The target is a heme-binding protein, or possibly one domain of it. The binder, a nanobody, addresses a site assembled from helices, strands and loops, with both charged and nonpolar side chains.

Target: MAISLDEANKIVAGAIAKANELNIKINVAVVDAGGRLLAFNRMDGAIWGGAYGSQGKAVASAAFGRSSGELQERSESPIMKGILSAEGGHGIPSQGGLPVRRNGVVDGAVGVGGGTSQEDEDCSAAGIATIS

Starting nanobody: EVQLVESGGGLVQPGGSLRLSCAASGFTGRIYYIAWFRQAPGKEREFVAESQIPDITFYGASVVGRFTMSRDDSKNTVYLQMNSLRAEDTAVYYCAALGPSSLSPEYDYWGQGTLVTVSS

Predicted starting complex, target first:
Amino acid sequence: MAISLDEANKIVAGAIAKANELNIKINVAVVDAGGRLLAFNRMDGAIWGGAYGSQGKAVASAAFGRSSGELQERSESPIMKGILSAEGGHGIPSQGGLPVRRNGVVDGAVGVGGGTSQEDEDCSAAGIATIS
Amino acid sequence: EVQLVESGGGLVQPGGSLRLSCAASGFTGRIYYIAWFRQAPGKEREFVAESQIPDITFYGASVVGRFTMSRDDSKNTVYLQMNSLRAEDTAVYYCAALGPSSLSPEYDYWGQGTLVTVSS
């Protein structure tokens, strides 16, 4: 089941609500199963480099169906480098992204940048929780 | 070496409750995604629920509101609390997991299953 725009916007809003609770400024991106952007917001005061970081974490999560934190331990492996290079170098295998898995199927992913790695992941999780 | 072992299946009356366990062993890292599936005779395997780290759970439409999944990371065990059971819940229930080292979105590991029978 594809992520609708309405669902993607709920995810973005939920991630930002969590960022406000944590008192951090984030970028949040939602991509479909193919890694293509569905929704993105940058909070006022968030670092603009996080636009690339958040999207890259989402792309990596979608590409592998795994959290980008799980991928981080293997980021230097030849297979990880090869896949991300062949995809076009957009994926960033660093903690903060989570796949949107529903009914055992990867429908897309969320990526967040701007806090600590764990805070970024917590914001992604809070976003996904809005549509669970 | 890596095993998922389901337990807790049995015979229960309609409207009753049952709690399934899935114990994971032999894994060398965290298990981020662990799910329950079920299969009734002559039917396709059906998604029941998936527990994700951090604490996110998705439920299949046929069980939402009646089943609750929980996780005990200290024991590498997930549970499925099944309430308000119906005859159509009769199936073999399987635990499935994505291994920590897999680069695939497909479940790597499956248990042998535990039978749940809902019958008066």
């Amino acid at each position: 089941m594809a992520i609708s725009l309405d669902e993607a916007n709920k995810i973005v809003a939920g991630a930002i609500a969590k960022a406000n609770e944590l008192n951090i400024k984030i970028n949040v991106a939602v991509v479909d199963a193919g890694g293509r952007l569905l929704a993105f917001n940058r909070m006022d005061g968030a670092i603009w480099g996080g636009a690339y970081g958040s999207q890259g974490k989402a792309v990596a999560s979608a590409a592998f169906g795994r959290s980008s934190g799980e991928l981080q331990e293997r980021s230097e492996s030849p297979i990880m480098k090869g896949i991300l290079s062949a995809e076009g170098g957009h994926g960033i295998p660093s903690q903060g992204g989570l796949p949107v898995r529903r009914n055992g199927v990867v429908d897309g992913a969320v990526g967040v940048g701007g806090g600590t790695s764990q805070e970024d992941e917590d914001c992604s999780a809070a976003g996904i929780a809005t549509i669970s | 070496e890596v095993q998922l072992v389901e337990s807790g299946g049995g015979l229960v009356q309609p409207g009753g409750s049952l709690r399934l366990s899935c114990a994971a062993s032999g894994f060398t890292g965290r298990i981020y995604y662990i799910a329950w599936f079920r299969q009734a005779p002559g039917k396709e395997r059906e998604f029941v629920a998936e527990s994700q780290i951090p604490d996110i759970t998705f439920y299949g439409a046929s069980v939402v509101g009646r089943f609750t999944m929980s996780r005990d990371d200290s024991k590498n065990t997930v549970y499925l609390q099944m309430n308000s059971l119906r005859a159509e819940d009769t199936a073999v229930y399987y635990c499935a997991a994505l291994g920590p080292s897999s680069l695939s979105p497909e479940y790597d590991y499956w248990g042998q299953g535990t039978l749940v029978t809902v019958s008066s």

Numbering runs sequentially along each chain, not by an antibody scheme. All structures and binding effects here are computed predictions, not laboratory measurements.

## Mutant 1: G99N+Y107M

In the binder's CDR3, Gly99 makes a backbone hydrogen bond to target Arg66, while Tyr107 hydrogen-bonds to target Arg101 and lies against Gly104. Once G99N+Y107M is made, the predicted interaction is undermined. No reliable bound structure emerges, so the starting design stays. Methionine lacks tyrosine's hydroxyl, but either substitution could be responsible.

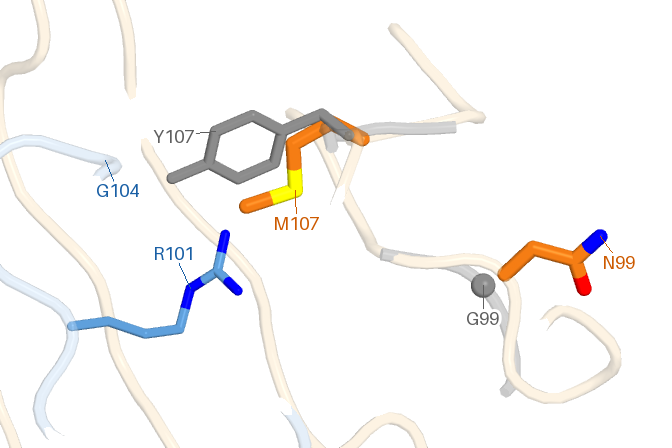
G99N+Y107M near target Arg101 and Gly104, with old side chains gray, new ones orange and target residues blue. The close-ups each come from a single predicted structure, whose polar contacts are dashed; only those that persist from model to model count as bonds in the text.

## Mutant 2: Y33F+L98E

Binder Tyr33, in CDR1, rests against target Arg66, Pro99 and Arg101; binder Leu98, in CDR3, also touches Arg66. The predicted affinity of Y33F+L98E comes out behind the starting design's. Its placement is uncertain, and it is dropped. An acid near arginines looks attractive, but any benefit cannot be separated from losing leucine's packing and tyrosine's hydroxyl.

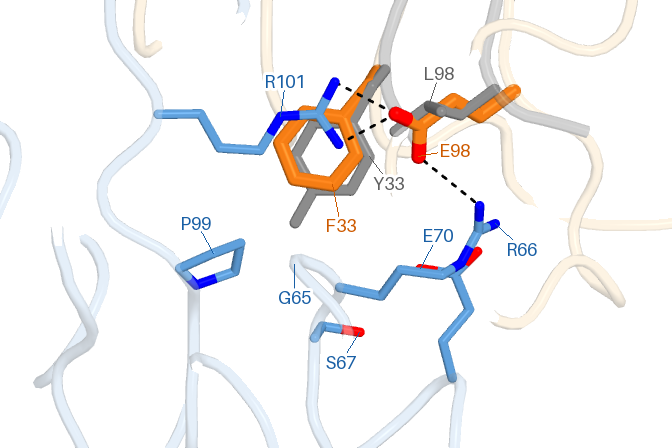
Y33F+L98E with target Arg66, Pro99, Arg101 and their neighbors.

## Mutant 3: Y33L+S104P

Binder Tyr33 changes along with Ser104, whose backbone hydrogen-bonds to target Arg66. With Y33L+S104P, the nanobody is expected to bind much more loosely. No dependable binding arrangement is found, and the pair is discarded. Leucine removes an aromatic ring and proline restricts the CDR3 backbone; either might matter.

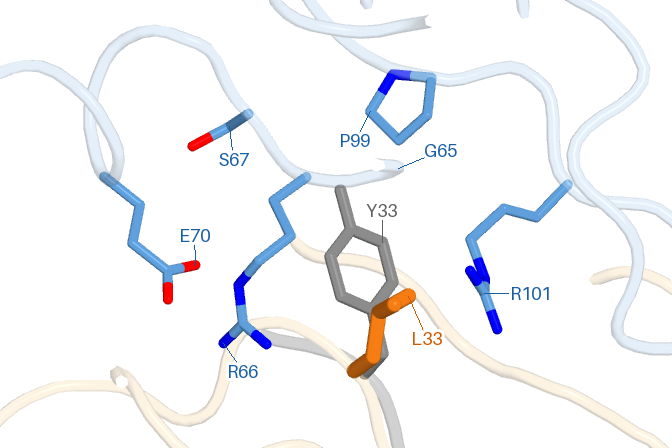
Y33L beside target Arg66, Pro99 and Arg101.

## Mutant 4: P100Q

Binder Pro100, in CDR3, only grazes target Arg66 and Arg74. P100Q is predicted to make the nanobody a tighter binder. Gln100 forms a backbone hydrogen bond to Arg74, and binder Leu98 gains contact with target Arg101. Removing proline's constraint may let the loop settle more comfortably. This becomes the best design so far.

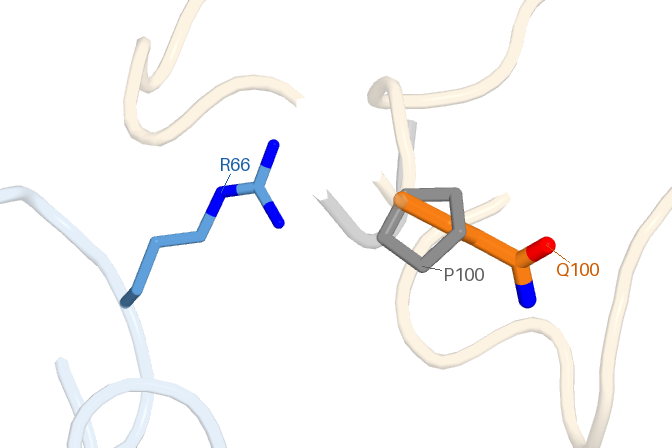
P100Q near target Arg66.

## Mutant 5: G99E

Binder Gly99, with its backbone bond to target Arg66, now changes alone. Once G99E is made, the modelled interaction weakens. The bond survives, so the contacts do not explain the loss, but glutamate gains no salt bridge. The loop may prefer glycine's flexibility or small size, which would also fit G99N. Glycine stays.

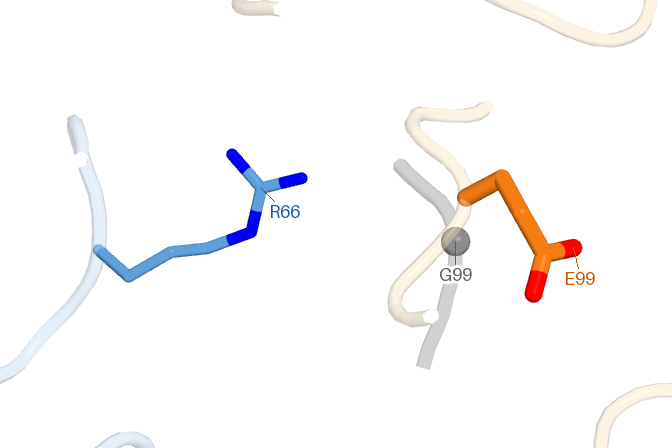
G99E beside target Arg66.

## Mutant 6: Y33P+S102A

Binder Tyr33 currently touches target Pro99 and Arg101, and binder Ser102 makes a backbone hydrogen bond to target Arg66. In computed affinity, Y33P+S102A falls far behind the best design so far. It cannot be placed with confidence and is set aside. Every Tyr33 replacement has fared poorly, suggesting that tyrosine matters, although each came with a second substitution.

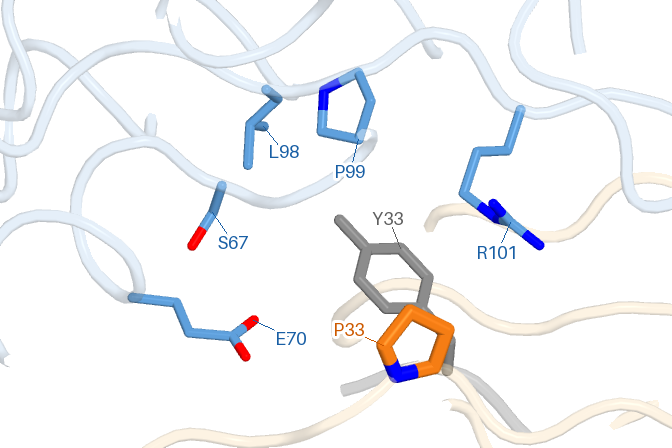
Y33P among target Ser67, Glu70, Leu98, Pro99 and Arg101.

## Mutant 7: Q52E

Binder Gln52, in CDR2, hydrogen-bonds to the backbone of target Arg101. With Q52E, the nanobody is predicted to bind far more loosely. No trustworthy complex results, and glutamine stays. Its amide can donate a hydrogen bond to a backbone carbonyl, whereas charged glutamate can only accept. That difference, or repulsion from nearby binder Glu50, may explain the loss.

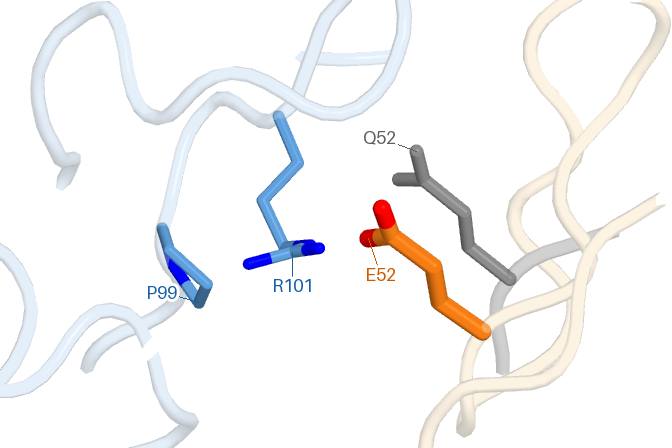
Q52E near target Pro99 and Arg101.

## Mutant 8: Y32R

Binder Tyr32, in CDR1, leans on target Glu70. Y32R likely yields a tighter binder than the best design so far. Arg32 keeps that packing and adds salt bridges to target Glu70 and Glu121. Charge complementarity appears to outweigh the loss of binder Gln100's bond to target Arg74. Y32R is carried forward with P100Q.

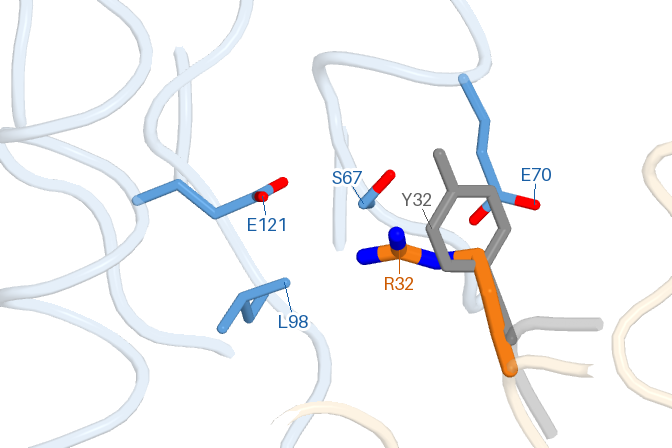
Y32R with target Ser67, Glu70, Leu98 and Glu121.

## Mutant 9: P105R

Binder Pro105, in CDR3, touches target Gly65 and makes a backbone hydrogen bond to Arg101. Once P105R is made, the predicted interaction suffers. Arg105 lies against target Phe64 and Val106 instead, without the bond. Proline probably holds the backbone in a useful shape, so it is retained.

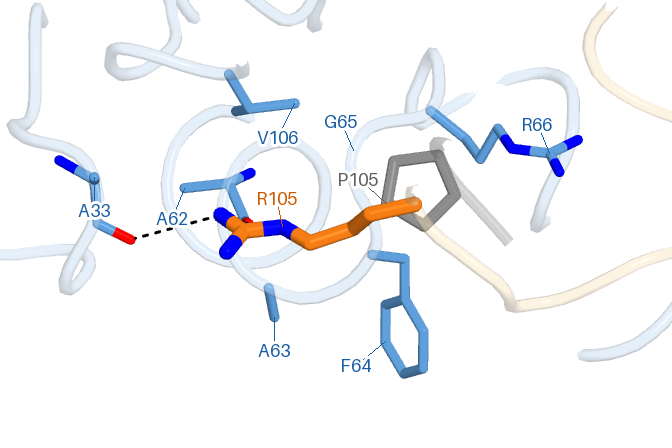
P105R near target Phe64, Gly65, Arg66 and Val106.

## Mutant 10: D55P+F58P

In the binder's CDR2, Asp55 has no lasting target contact, while Phe58 spans target Arg101, Arg102, Ile128 and Ser132. The predicted affinity of D55P+F58P comes out ahead of the best design so far. Pro55 makes no steady contact either, and Pro58 touches only Arg102. Binder Pro54 gains packing against target Leu98 and Glu121, while binder Pro105 leaves target Gly65. The prolines may stiffen CDR2 in a favorable shape, though neither can be credited alone. Both are kept.

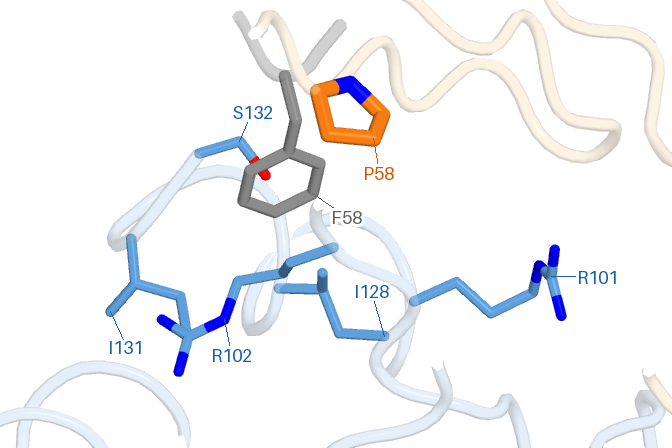
F58P with target Arg101, Arg102, Ile128 and Ser132.

## Mutant 11: I56F

Binder Ile56, in CDR2, sits against Ala125 and Ile128 on a target helix. With I56F, the nanobody is expected to bind about as before. Phe56 keeps Ile128 and trades Ala125 for target Arg102 and Ile131. This patch seems to accept either hydrophobic shape. With no clear gain, isoleucine stays.

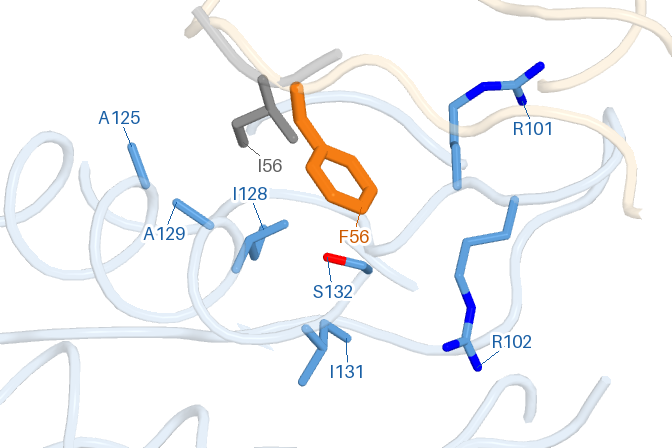
I56F near target Arg102, Ala125, Ile128 and Ile131.

## Mutant 12: P54K

Binder Pro54 nestles against target Leu98, Glu121 and Ala125. P54K likely makes a looser binder. Lys54 merely brushes Ala125, which binder Pro55 now contacts, and forms no salt bridge with Glu121. A compact ring apparently suits this spot better than a long, charged chain, and Pro54 remains.

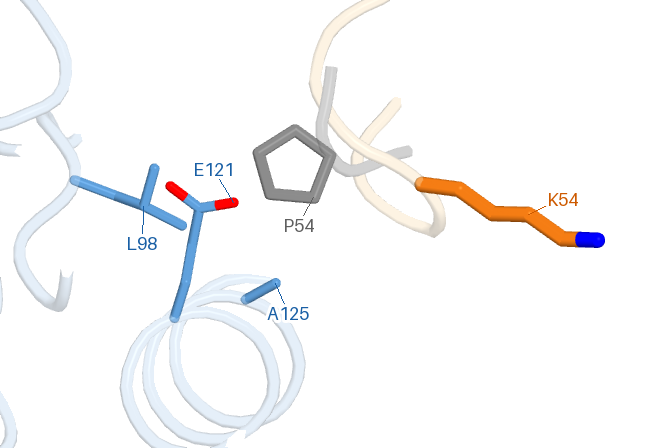
P54K with target Leu98, Glu121 and Ala125.

## Mutant 13: L98I

Binder Leu98 lies against target Arg66 and Arg101. Once L98I is made, the predicted interaction is essentially preserved. Ile98 hardly reaches either arginine, suggesting that close packing is dispensable for a similarly sized nonpolar residue. Leucine is retained.

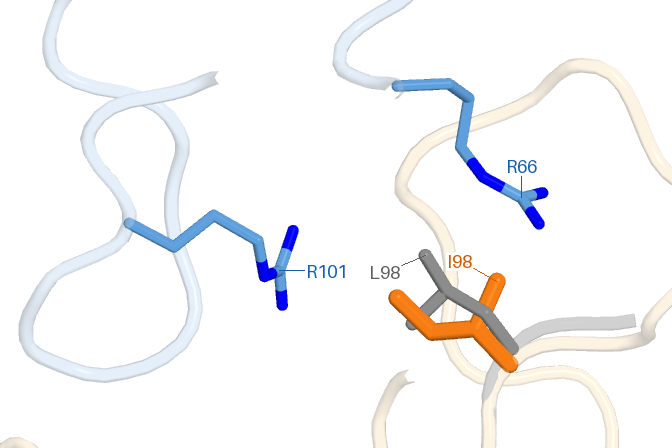
L98I beside target Arg66 and Arg101.

## Mutant 14: L98R

The same leucine, beside target Arg66 and Arg101, now becomes arginine. The computed affinity of L98R trails the best design so far. Arg98 hydrogen-bonds to the backbone of target Phe64 and Gly65 but brings positive charge close to both arginines. Binder Tyr33 gains contact with Arg66, while binder Ser104 loses its bond there and Pro54 leaves target Ala125. Repulsion plausibly outweighs the new bonds, and the mutant is dropped.

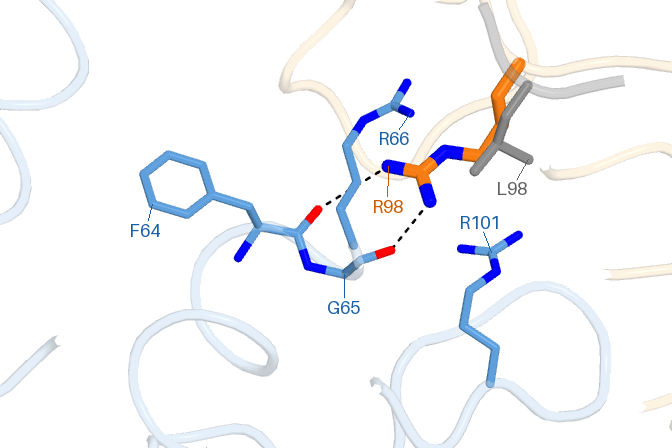
L98R among target Phe64, Gly65, Arg66 and Arg101.

## Mutant 15: L98W+L103Y

Binder Leu98, against target Arg66 and Arg101, changes together with CDR3's Leu103, which touches target Phe64 and Arg74. With L98W+L103Y, the nanobody is predicted to bind much more loosely. Trp98 contacts target Gly65 and Arg101, and Tyr103 keeps only Phe64. Binder Ser101 switches its backbone bond from Arg74 to Arg66, while Ser104 and Pro105 lose theirs. One or both larger rings may displace the loop. Both leucines stay.

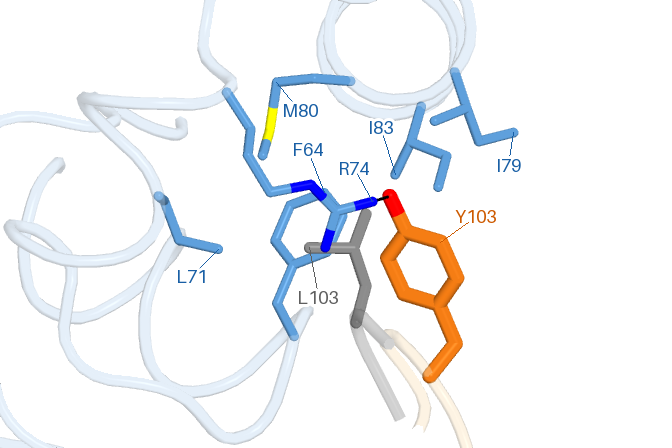
L103Y near target Phe64, Leu71, Arg74, Ile79 and Met80.

## Mutant 16: S101T

Binder Ser101 makes a backbone hydrogen bond to target Arg74. S101T likely leaves the binder neither tighter nor looser. Thr101 keeps the bond, as is reasonable for a similar residue interacting through its main chain. Serine remains.

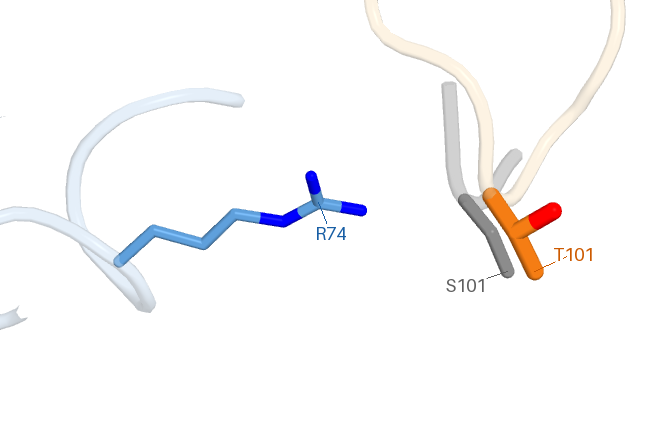
S101T beside target Arg74.

## Mutant 17: L103K

Binder Leu103, against target Phe64 and Arg74, now changes alone. Once L103K is made, the modelled interaction is undermined. Lys103 finds no stable contact, binder Ser101 loses its bond to Arg74, and binder Leu98 leaves target Arg101. A positive charge probably suits neither the nonpolar Phe64 nor the like-charged Arg74. Leucine is kept.

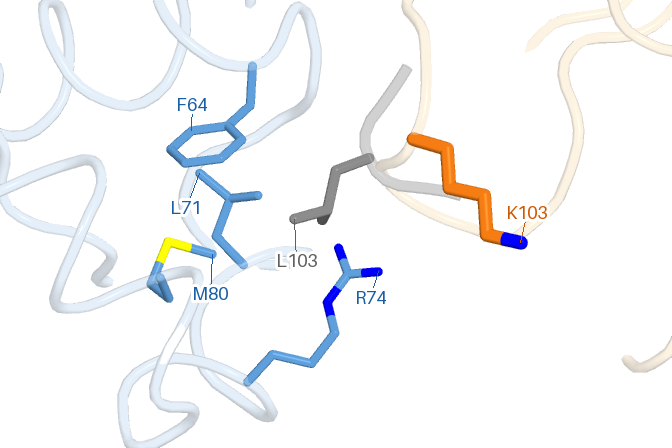
L103K with target Phe64, Leu71, Arg74 and Met80.

## Mutant 18: P58L

Binder Pro58 touches target Arg102. The predicted affinity of P58L comes out behind the best design so far. Leu58 contacts target Arg101 and Ser132 instead. Binder Tyr33 gains contact with target Arg66 and Glu70, but binder Gln52 loses its bond to the Arg101 backbone. Proline may help position CDR2, consistent with the earlier gain from D55P+F58P, and it stays.

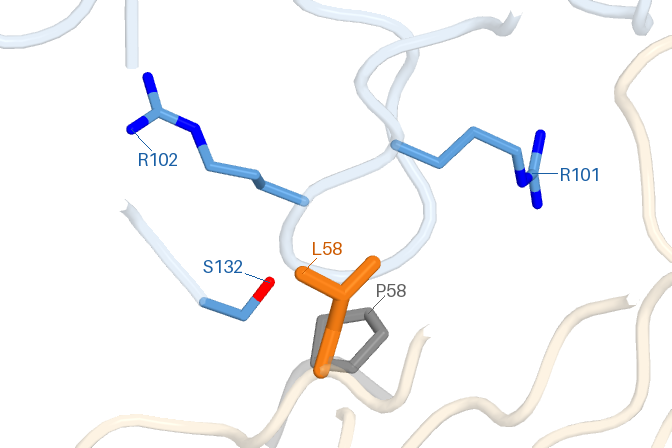
P58L near target Arg101, Arg102 and Ser132.

## The resulting design

The best design overall is mutant 10, carrying Y32R+D55P+F58P+P100Q. It is predicted to bind far better than the starting nanobody, with moderate confidence in the modelled interface.

Final nanobody: EVQLVESGGGLVQPGGSLRLSCAASGFTGRIRYIAWFRQAPGKEREFVAESQIPPITPYGASVVGRFTMSRDDSKNTVYLQMNSLRAEDTAVYYCAALGQSSLSPEYDYWGQGTLVTVSS

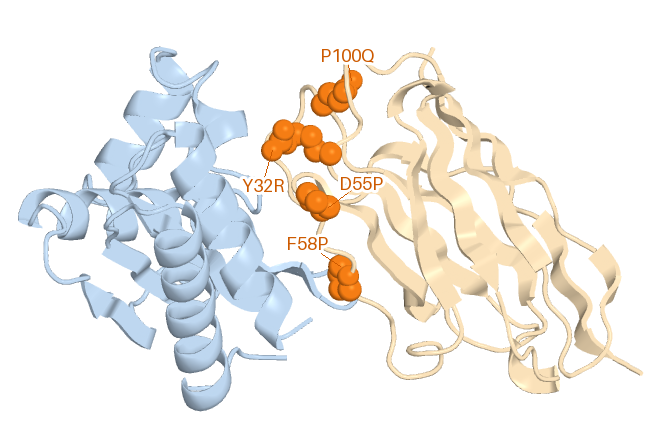
The final complex, with the target pale blue, the binder pale orange and the side chains that differ from the start as orange spheres.

## What the target wants from a binder

The predictions favor an interface organized around target Arg66, Arg74 and Arg101. Binder Gly99, Ser102 and Ser104 make backbone hydrogen bonds to Arg66, Ser101 to Arg74, and Pro105 to Arg101. This CDR3 arrangement does best with glycine at 99, glutamine rather than proline at 100, serine or threonine at 101, and proline at 105. Target Arg101 also receives a salt bridge from binder Glu50, packing from Tyr33, and hydrogen bonds from Tyr107 and the neutral amide of Gln52.

Arginine is favored at binder position 32, where in the final model it pairs with target Glu70 and hydrogen-bonds to Ser67. Nonpolar residues suit the other main contacts: proline at 54, isoleucine or phenylalanine at 56, leucine or isoleucine at 98, and leucine at 103. Proline is also favored at 58, alongside Pro55, whose own contribution is untested.

The predictions argue against glutamate at 52 or 99, positive charge at 54, 98, 103 or 105, and larger rings at 98 and 103 together. Replacing Tyr33 or Tyr107 looks risky, though neither was tested alone. An opposite charge nearby does not guarantee a salt bridge, and new contacts seem a poor trade when they cost the existing backbone hydrogen bonds around target Arg66 and Arg101.